A protein surface that mixes lysines and arginines with exposed aromatic rings poses two chemical problems at once. The charges need partners or continued access to water, while the rings and their greasy neighbors offer area to bury. A binder has to manage both within a few loops.

The target here was the protein component of ribonuclease P from Spirochaetaceae, and the binder was a nanobody. All structures and effects below are computational, with each verdict set by a predicted interface score and none by experiment.

Target sequence: MKENLTKNERLGKKSDLNRIFANGNTSKCYGAKILFLKSSLTYSRFAITIVRKFGNAVERNYTKRIFREFFRKQKFSIKESYDIVFVVYPGDFSYQNRLEQFNLLIKRANLVKSH

Starting nanobody: QVQLQESGGGLVQAGGSLRLSCAASGTLDSIYIAGWYRQAPGKEREFVATIIDAGLILYADSVKGRFTISRDNAKNTVYLQMNSLKPEDTAVYYCAVDDPDVTDSTAIFDYWGQGTQVTVSS

Predicted starting complex, target first:
Amino acid sequence: MKENLTKNERLGKKSDLNRIFANGNTSKCYGAKILFLKSSLTYSRFAITIVRKFGNAVERNYTKRIFREFFRKQKFSIKESYDIVFVVYPGDFSYQNRLEQFNLLIKRANLVKSH
Amino acid sequence: QVQLQESGGGLVQAGGSLRLSCAASGTLDSIYIAGWYRQAPGKEREFVATIIDAGLILYADSVKGRFTISRDNAKNTVYLQMNSLKPEDTAVYYCAVDDPDVTDSTAIFDYWGQGTQVTVSS
């Protein structure tokens, strides 16, 4: 099974982000938030937004990389046809803490495939 | 525990400008995510603008190029500069902020203001 994340699976257009922030569903946990909305595509896309008060550029880039890794490794277990945005808050969170935040938010959003 | 107070609404002629302010008080240390929404009589509340402290600013298509959202975290205040106002901008405008310490929520924003009326005459 290929775990690559193609550029088509990245969510970057402001018009798509507008749609999600205007109409999307939300769930929160300590340290992160997910916004998600059904799309017309046959695959899911994701974006990671890290608040600017979060560390320096190295810390922010590391956090983006690990969230992309979390999604890449689980994308075949995640429902298709969703646009998904993670908002990541500051805090002294380990890699394992961030993985737990990702998994909890996907579960609370009901984005885990049933079958 | 956090209260939002909007100000700056009123009556203005088409083509005019208004600046809305939204001051946050209480236990909120910083505004990371804030937004403006509006509701005209008989219509659903609609998105106007969102600012995210990651340098992301989003606008509804109907206001893009005319409205500018900003914030001043030293004052815990969010602003909406509204230029080139049109009669269809007439609505009650609500500010909203996210609180990272509120968990187990399905709401996009945790606190909402009471609203300020904006009326644009032709």

Numbering runs sequentially along each chain, not by an antibody scheme. Mutations are always in the binder, and the residues they contact belong to the target. Each design was compared with the working design, the best one up to that point.

The first design combined D98K and S105Q in CDR3. D98 had formed salt bridges with target K28 and K33 and a hydrogen bond to Y89, while S105 paired backbone to backbone with K28. The variant ranked far lower and could not be placed reliably on the target. A lysine facing two lysines probably turned attraction into repulsion, though S105Q may have contributed.

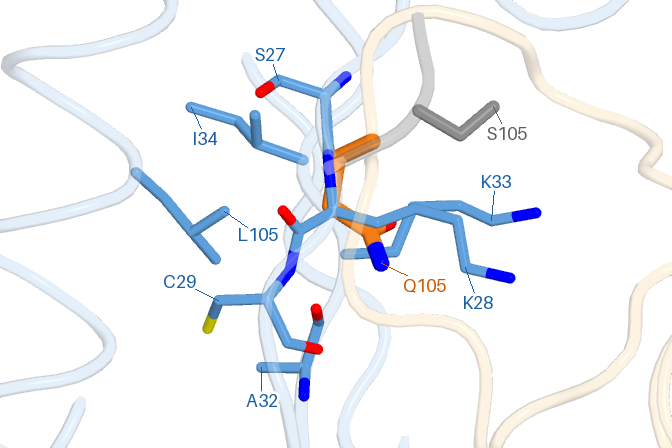
S105Q laid onto the earlier pose near target K28, C29 and K33, with the old side chain gray, the new one orange and target residues blue. Here and below, any dashes link polar atoms that lie close in one sampled model; the text counts only contacts that most of the models share.

Next came P100V and V102E, in the same loop. P100 had rested against target Y89, and the backbone of V102 had hydrogen-bonded to K28. The pair was predicted to be deleterious. Valine kept the Y89 contact, but glutamate only grazed K28, without the hydrogen bond. Putting an acid near a lysine did not guarantee a salt bridge.

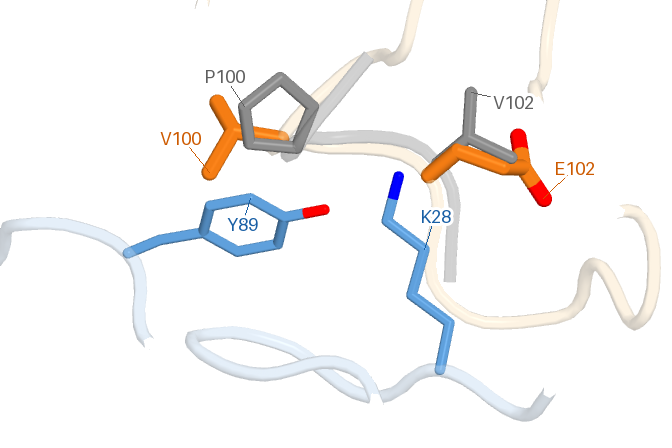
P100V and V102E with target K28 and Y89.

L58W in CDR2 was paired with T106E in CDR3. L58 had lain against L17, N18 and F21 on a target helix, whereas T106 only brushed T26. The result was strongly unfavorable in the computation, with no dependable binding geometry. Tryptophan may have been too large for its place on the helix, but the new charge could also have been responsible.

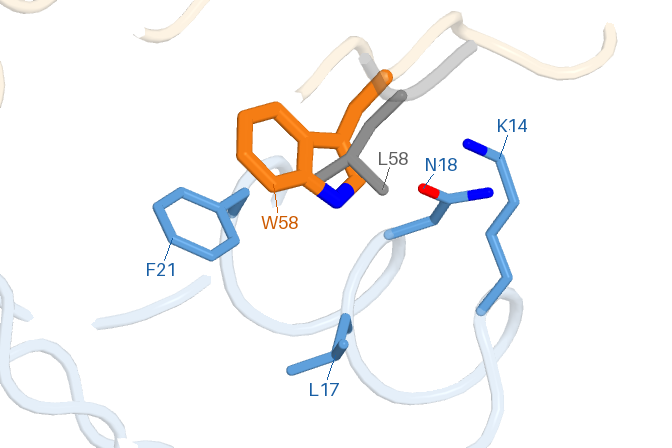
L58W with target K14, L17, N18 and F21.

Another design carried T50N in CDR2, where threonine skimmed target F21, and P100Q, at the proline beside Y89. It was inferior by the score. Both replacements kept those contacts, while binder S30 lost its hydrogen bond to K53 and binder I108 left F21. Since valine and glutamine both reached Y89 in lower-ranking designs, proline's value may lie in shaping the loop.

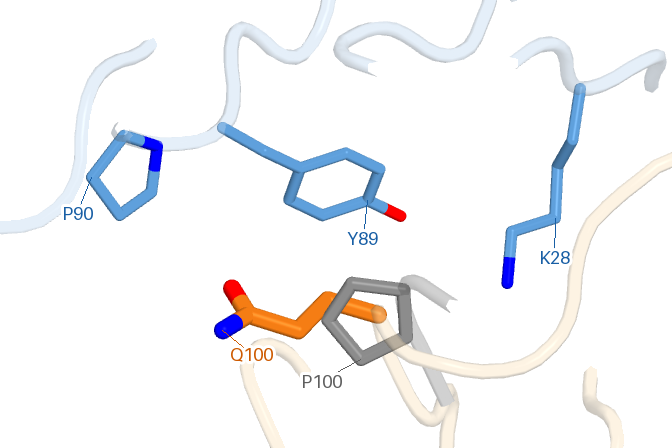
P100Q with target K28, Y89 and P90.

I33E and D99N followed. I33, in CDR1, had touched target V87, and D99 had hydrogen-bonded to K28 through its backbone. This design ranked lower. Glutamate gained a salt bridge to K33 and a hydrogen bond to Y89, and asparagine kept the backbone bond, although binder V102 lost its own. The new polar contacts may not have repaid the cost of taking a carboxylate out of water.

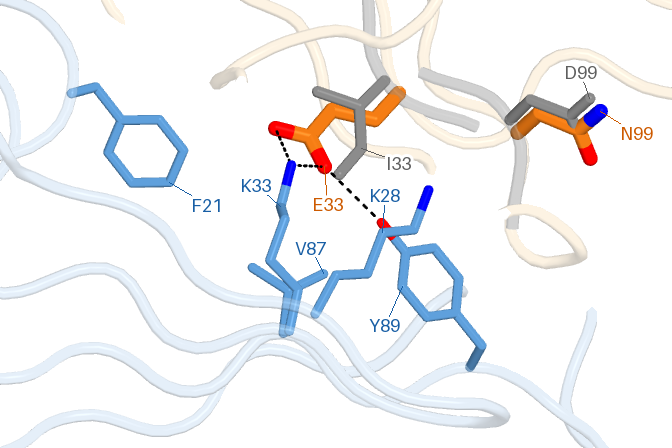
I33E and D99N with target F21, K28, K33, V87 and Y89.

In CDR2, I52V and D53Y changed two neighbors. I52 had contacted target F21, while D53 touched V51 and made a backbone-to-backbone hydrogen bond with R52. The computed effect was unfavorable. The F21 and V51 contacts survived, but the hydrogen bond did not. That loss, or the removal of an acid near target R52 and K53, could explain the drop.

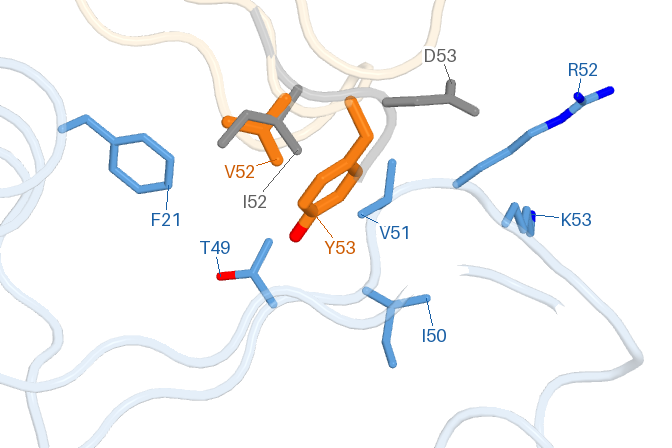
I52V and D53Y with target F21, V51, R52 and K53.

Y32K was then combined with D98N. Y32, in CDR1, had spread across target V51, K53, Y89 and P90, and D98 held the two salt bridges. The design ranked much lower, and its position on the target was uncertain. Adding a positive charge while removing a negative one probably suited this basic surface poorly.

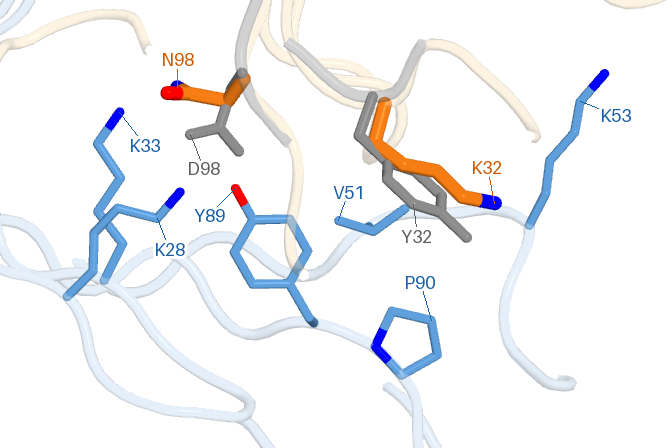
Y32K and D98N with target K28, K33, V51, K53, Y89 and P90.

D98Y and D99I replaced both adjacent aspartates, the partner of target K28 and K33 and the backbone link to K28. The prediction was severely deleterious, again without a trustworthy arrangement. Every design that replaced D98 had behaved this way, which suggests that its charge anchors the loop, although each also carried a second mutation.

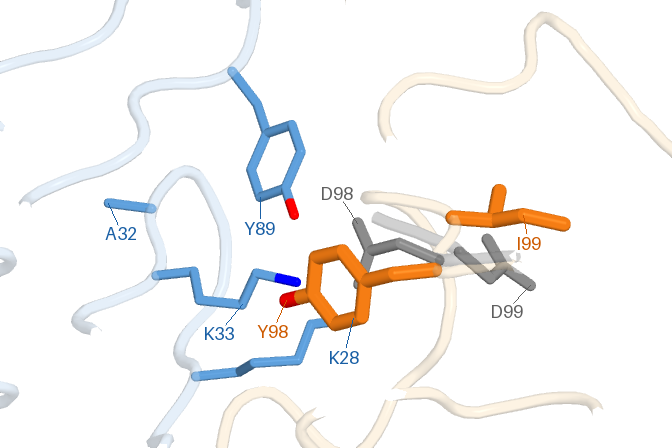
D98Y and D99I laid onto the earlier pose near target K28, K33 and Y89.

S30I in CDR1 came with L58N. S30 had hydrogen-bonded to target K53, and L58 sat on L17, N18 and F21. The score judged this pair inferior. Isoleucine hardly reached K53, asparagine lost F21, and binder I108 slipped away from F21 and L35. Thinner coverage of the hydrophobic patch was a plausible cause.

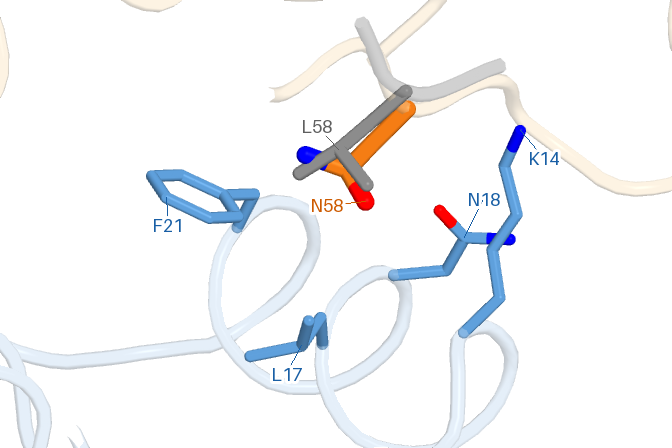
L58N with target K14, L17, N18 and F21.

The next design made two CDR1 mutations, S30W and I33M, at the residues touching target K53 and V87, respectively. It ranked higher and became the working design. Tryptophan lay against K53, and methionine traded V87 for F21 and K33. A broad ring and a flexible nonpolar chain can both cover the hydrocarbon stem of a lysine, which may be why the pair helped.

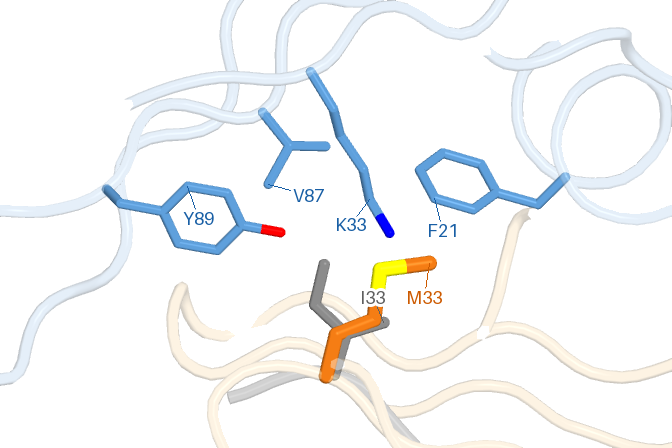
I33M with target F21, K33, V87 and Y89.

On that background came Y32A and I108F. Y32 had covered target V51, K53, Y89 and P90, while I108, in CDR3, touched F21 and L35 and bonded to K33 through its backbone. These mutations were computed to be favorable, and both were carried forward. Phenylalanine kept the isoleucine's contacts and added I20, G24, N25 and T26. Alanine retained V51 and Y89, binder W30 reached V51, and framework Y37 gained a hydrogen bond to the backbone of F21. The larger ring probably filled spare room, though the two mutations were not tested apart.

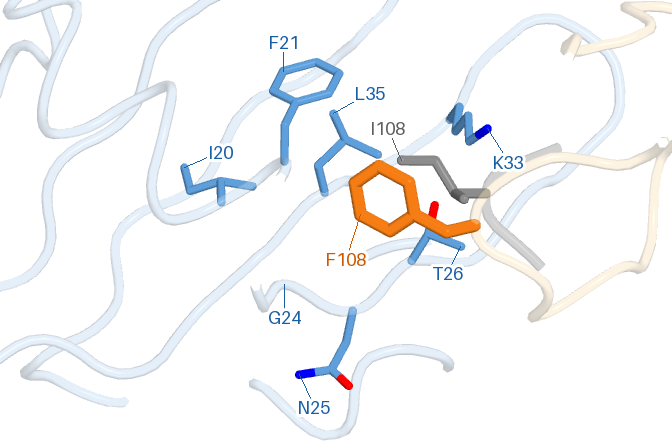
I108F with target I20, F21, G24, N25, T26, K33 and L35.

L58I and V102I were conservative swaps. L58 now touched target K14, L17 and F21, and V102 made its backbone bond to K28. The design ranked lower. Isoleucine at 58 exchanged K14 for N18, the bond at 102 persisted, and binder M33 lost K33. These small shifts did not clearly explain the decline.

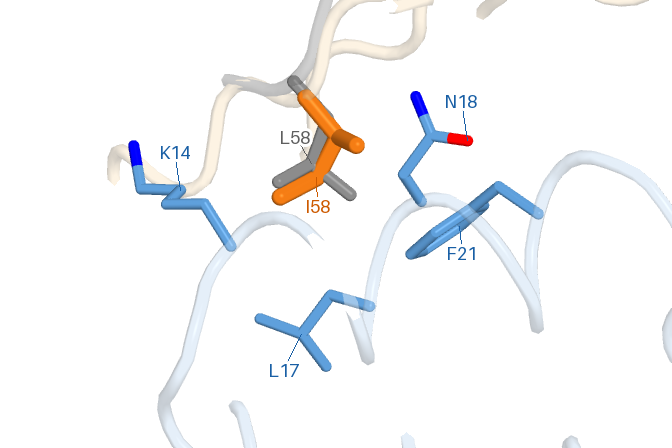
L58I with target K14, L17, N18 and F21.

W30Q was tried with A107S. W30 had covered target V51, K53 and P90, and A107, in CDR3, was in marginal contact with T26. The pair was predicted to be neutral, so the working design stayed. Glutamine turned to R52 and hydrogen-bonded to it, while serine remained peripheral. The new polar contact may have offset the lost ring.

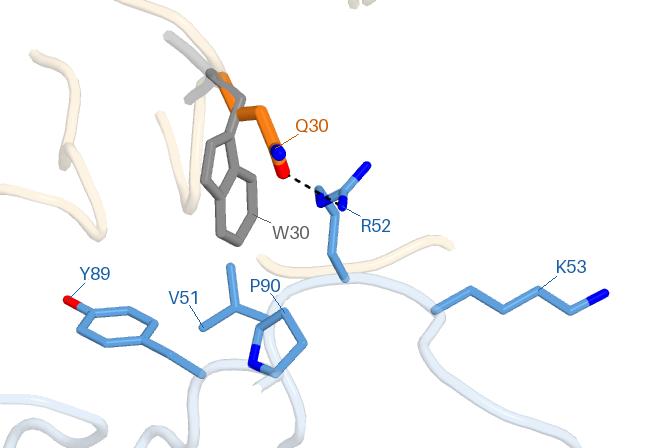
W30Q with target V51, R52, K53, Y89 and P90.

V102L and F108W enlarged two CDR3 side chains, at the backbone link to target K28 and at the ring lying between I20, F21, T26 and L35. The outcome was computed to be unfavorable. Tryptophan reached nothing beyond what phenylalanine had, leucine lost the K28 bond, and binder D53 lost a hydrogen bond to the backbone of R52. The extra bulk seemed to cost hydrogen bonds without adding coverage.

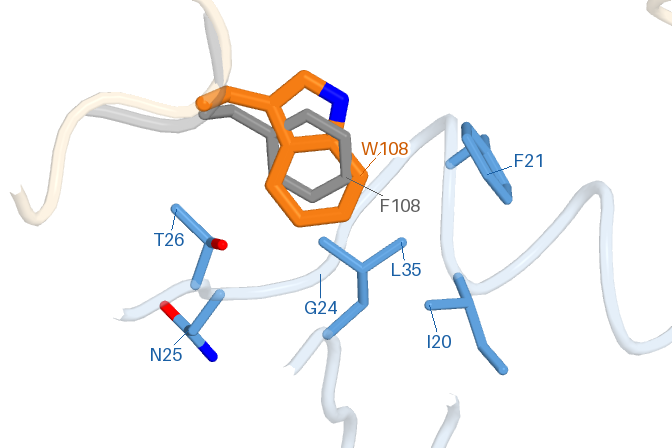
F108W with target I20, F21, G24, N25, T26 and L35.

L56F in CDR2 and A107G altered two lightly engaged residues, L56 near target L17 and T49, and A107 near T26. This design was superior by the score and became the working design. Phenylalanine settled against F21 and T49, while glycine stayed at the fringe. Binder D98 gave up its bonds to K28 and Y89 but kept K33. Further burial of F21 was the likeliest gain, though glycine may have eased the loop.

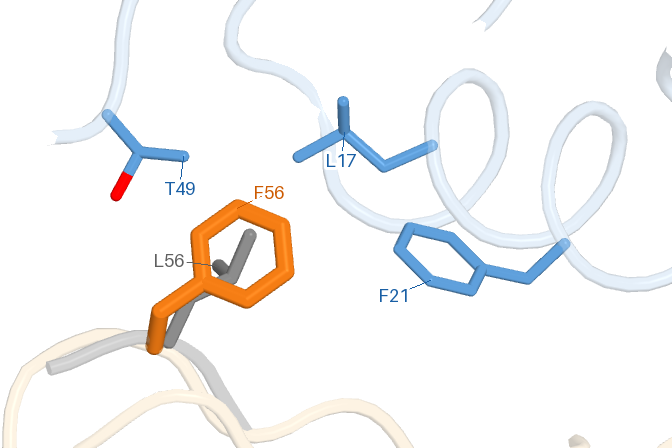
L56F with target L17, F21 and T49.

T103K and F108H were then made in CDR3. T103 had contacted target C29 and Y30, and F108 lay against F21, G24, N25, T26 and L35. The variant ranked far lower. Lysine made a backbone hydrogen bond with Y30, and histidine bonded to the backbones of F21 and G24, but the nonpolar contacts from position 108 to F21 and L35 vanished. Lost burial and another positive charge probably outweighed the new bonds.

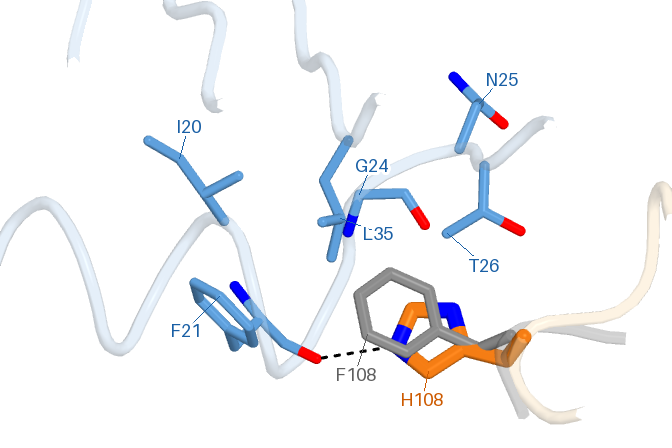
F108H with target I20, F21, G24, N25, T26 and L35.

The best design overall carried S30W, Y32A, I33M, L56F, A107G and I108F. It ranked far higher than the start, with a confidently predicted interface.

Final nanobody: QVQLQESGGGLVQAGGSLRLSCAASGTLDWIAMAGWYRQAPGKEREFVATIIDAGFILYADSVKGRFTISRDNAKNTVYLQMNSLKPEDTAVYYCAVDDPDVTDSTGFFDYWGQGTQVTVSS

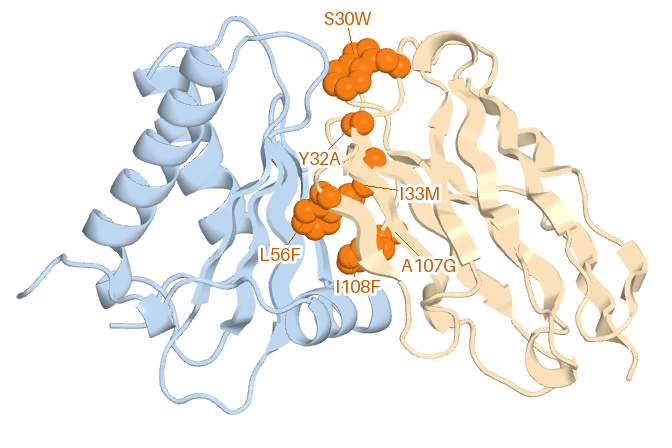
The final complex, with the target pale blue, the binder pale orange and side chains that differ from the start as orange spheres.

The predictions favor a binder that surrounds target F21 with nonpolar side chains: methionine at 33, phenylalanine at 56 and 108, and leucine at 58, backed by framework F47. They also favor acids facing the target's lysines, above all binder D98 at K33, with D110 at K28 and D29 at K53. In CDR3, they favor keeping P100 against Y89 and the backbone bonds from D99 and V102 to K28. Position 30 appears to accept tryptophan or glutamine, and 32 can be small alongside the other changes.

Since mutations came in pairs, the cautions are inferences too. The predictions argue against adding lysines, replacing D98, putting polar side chains at 33, 58 or 108, and enlarging 58 or 108 to tryptophan. On this surface, new hydrogen bonds did not appear to make up for lost hydrophobic cover around F21.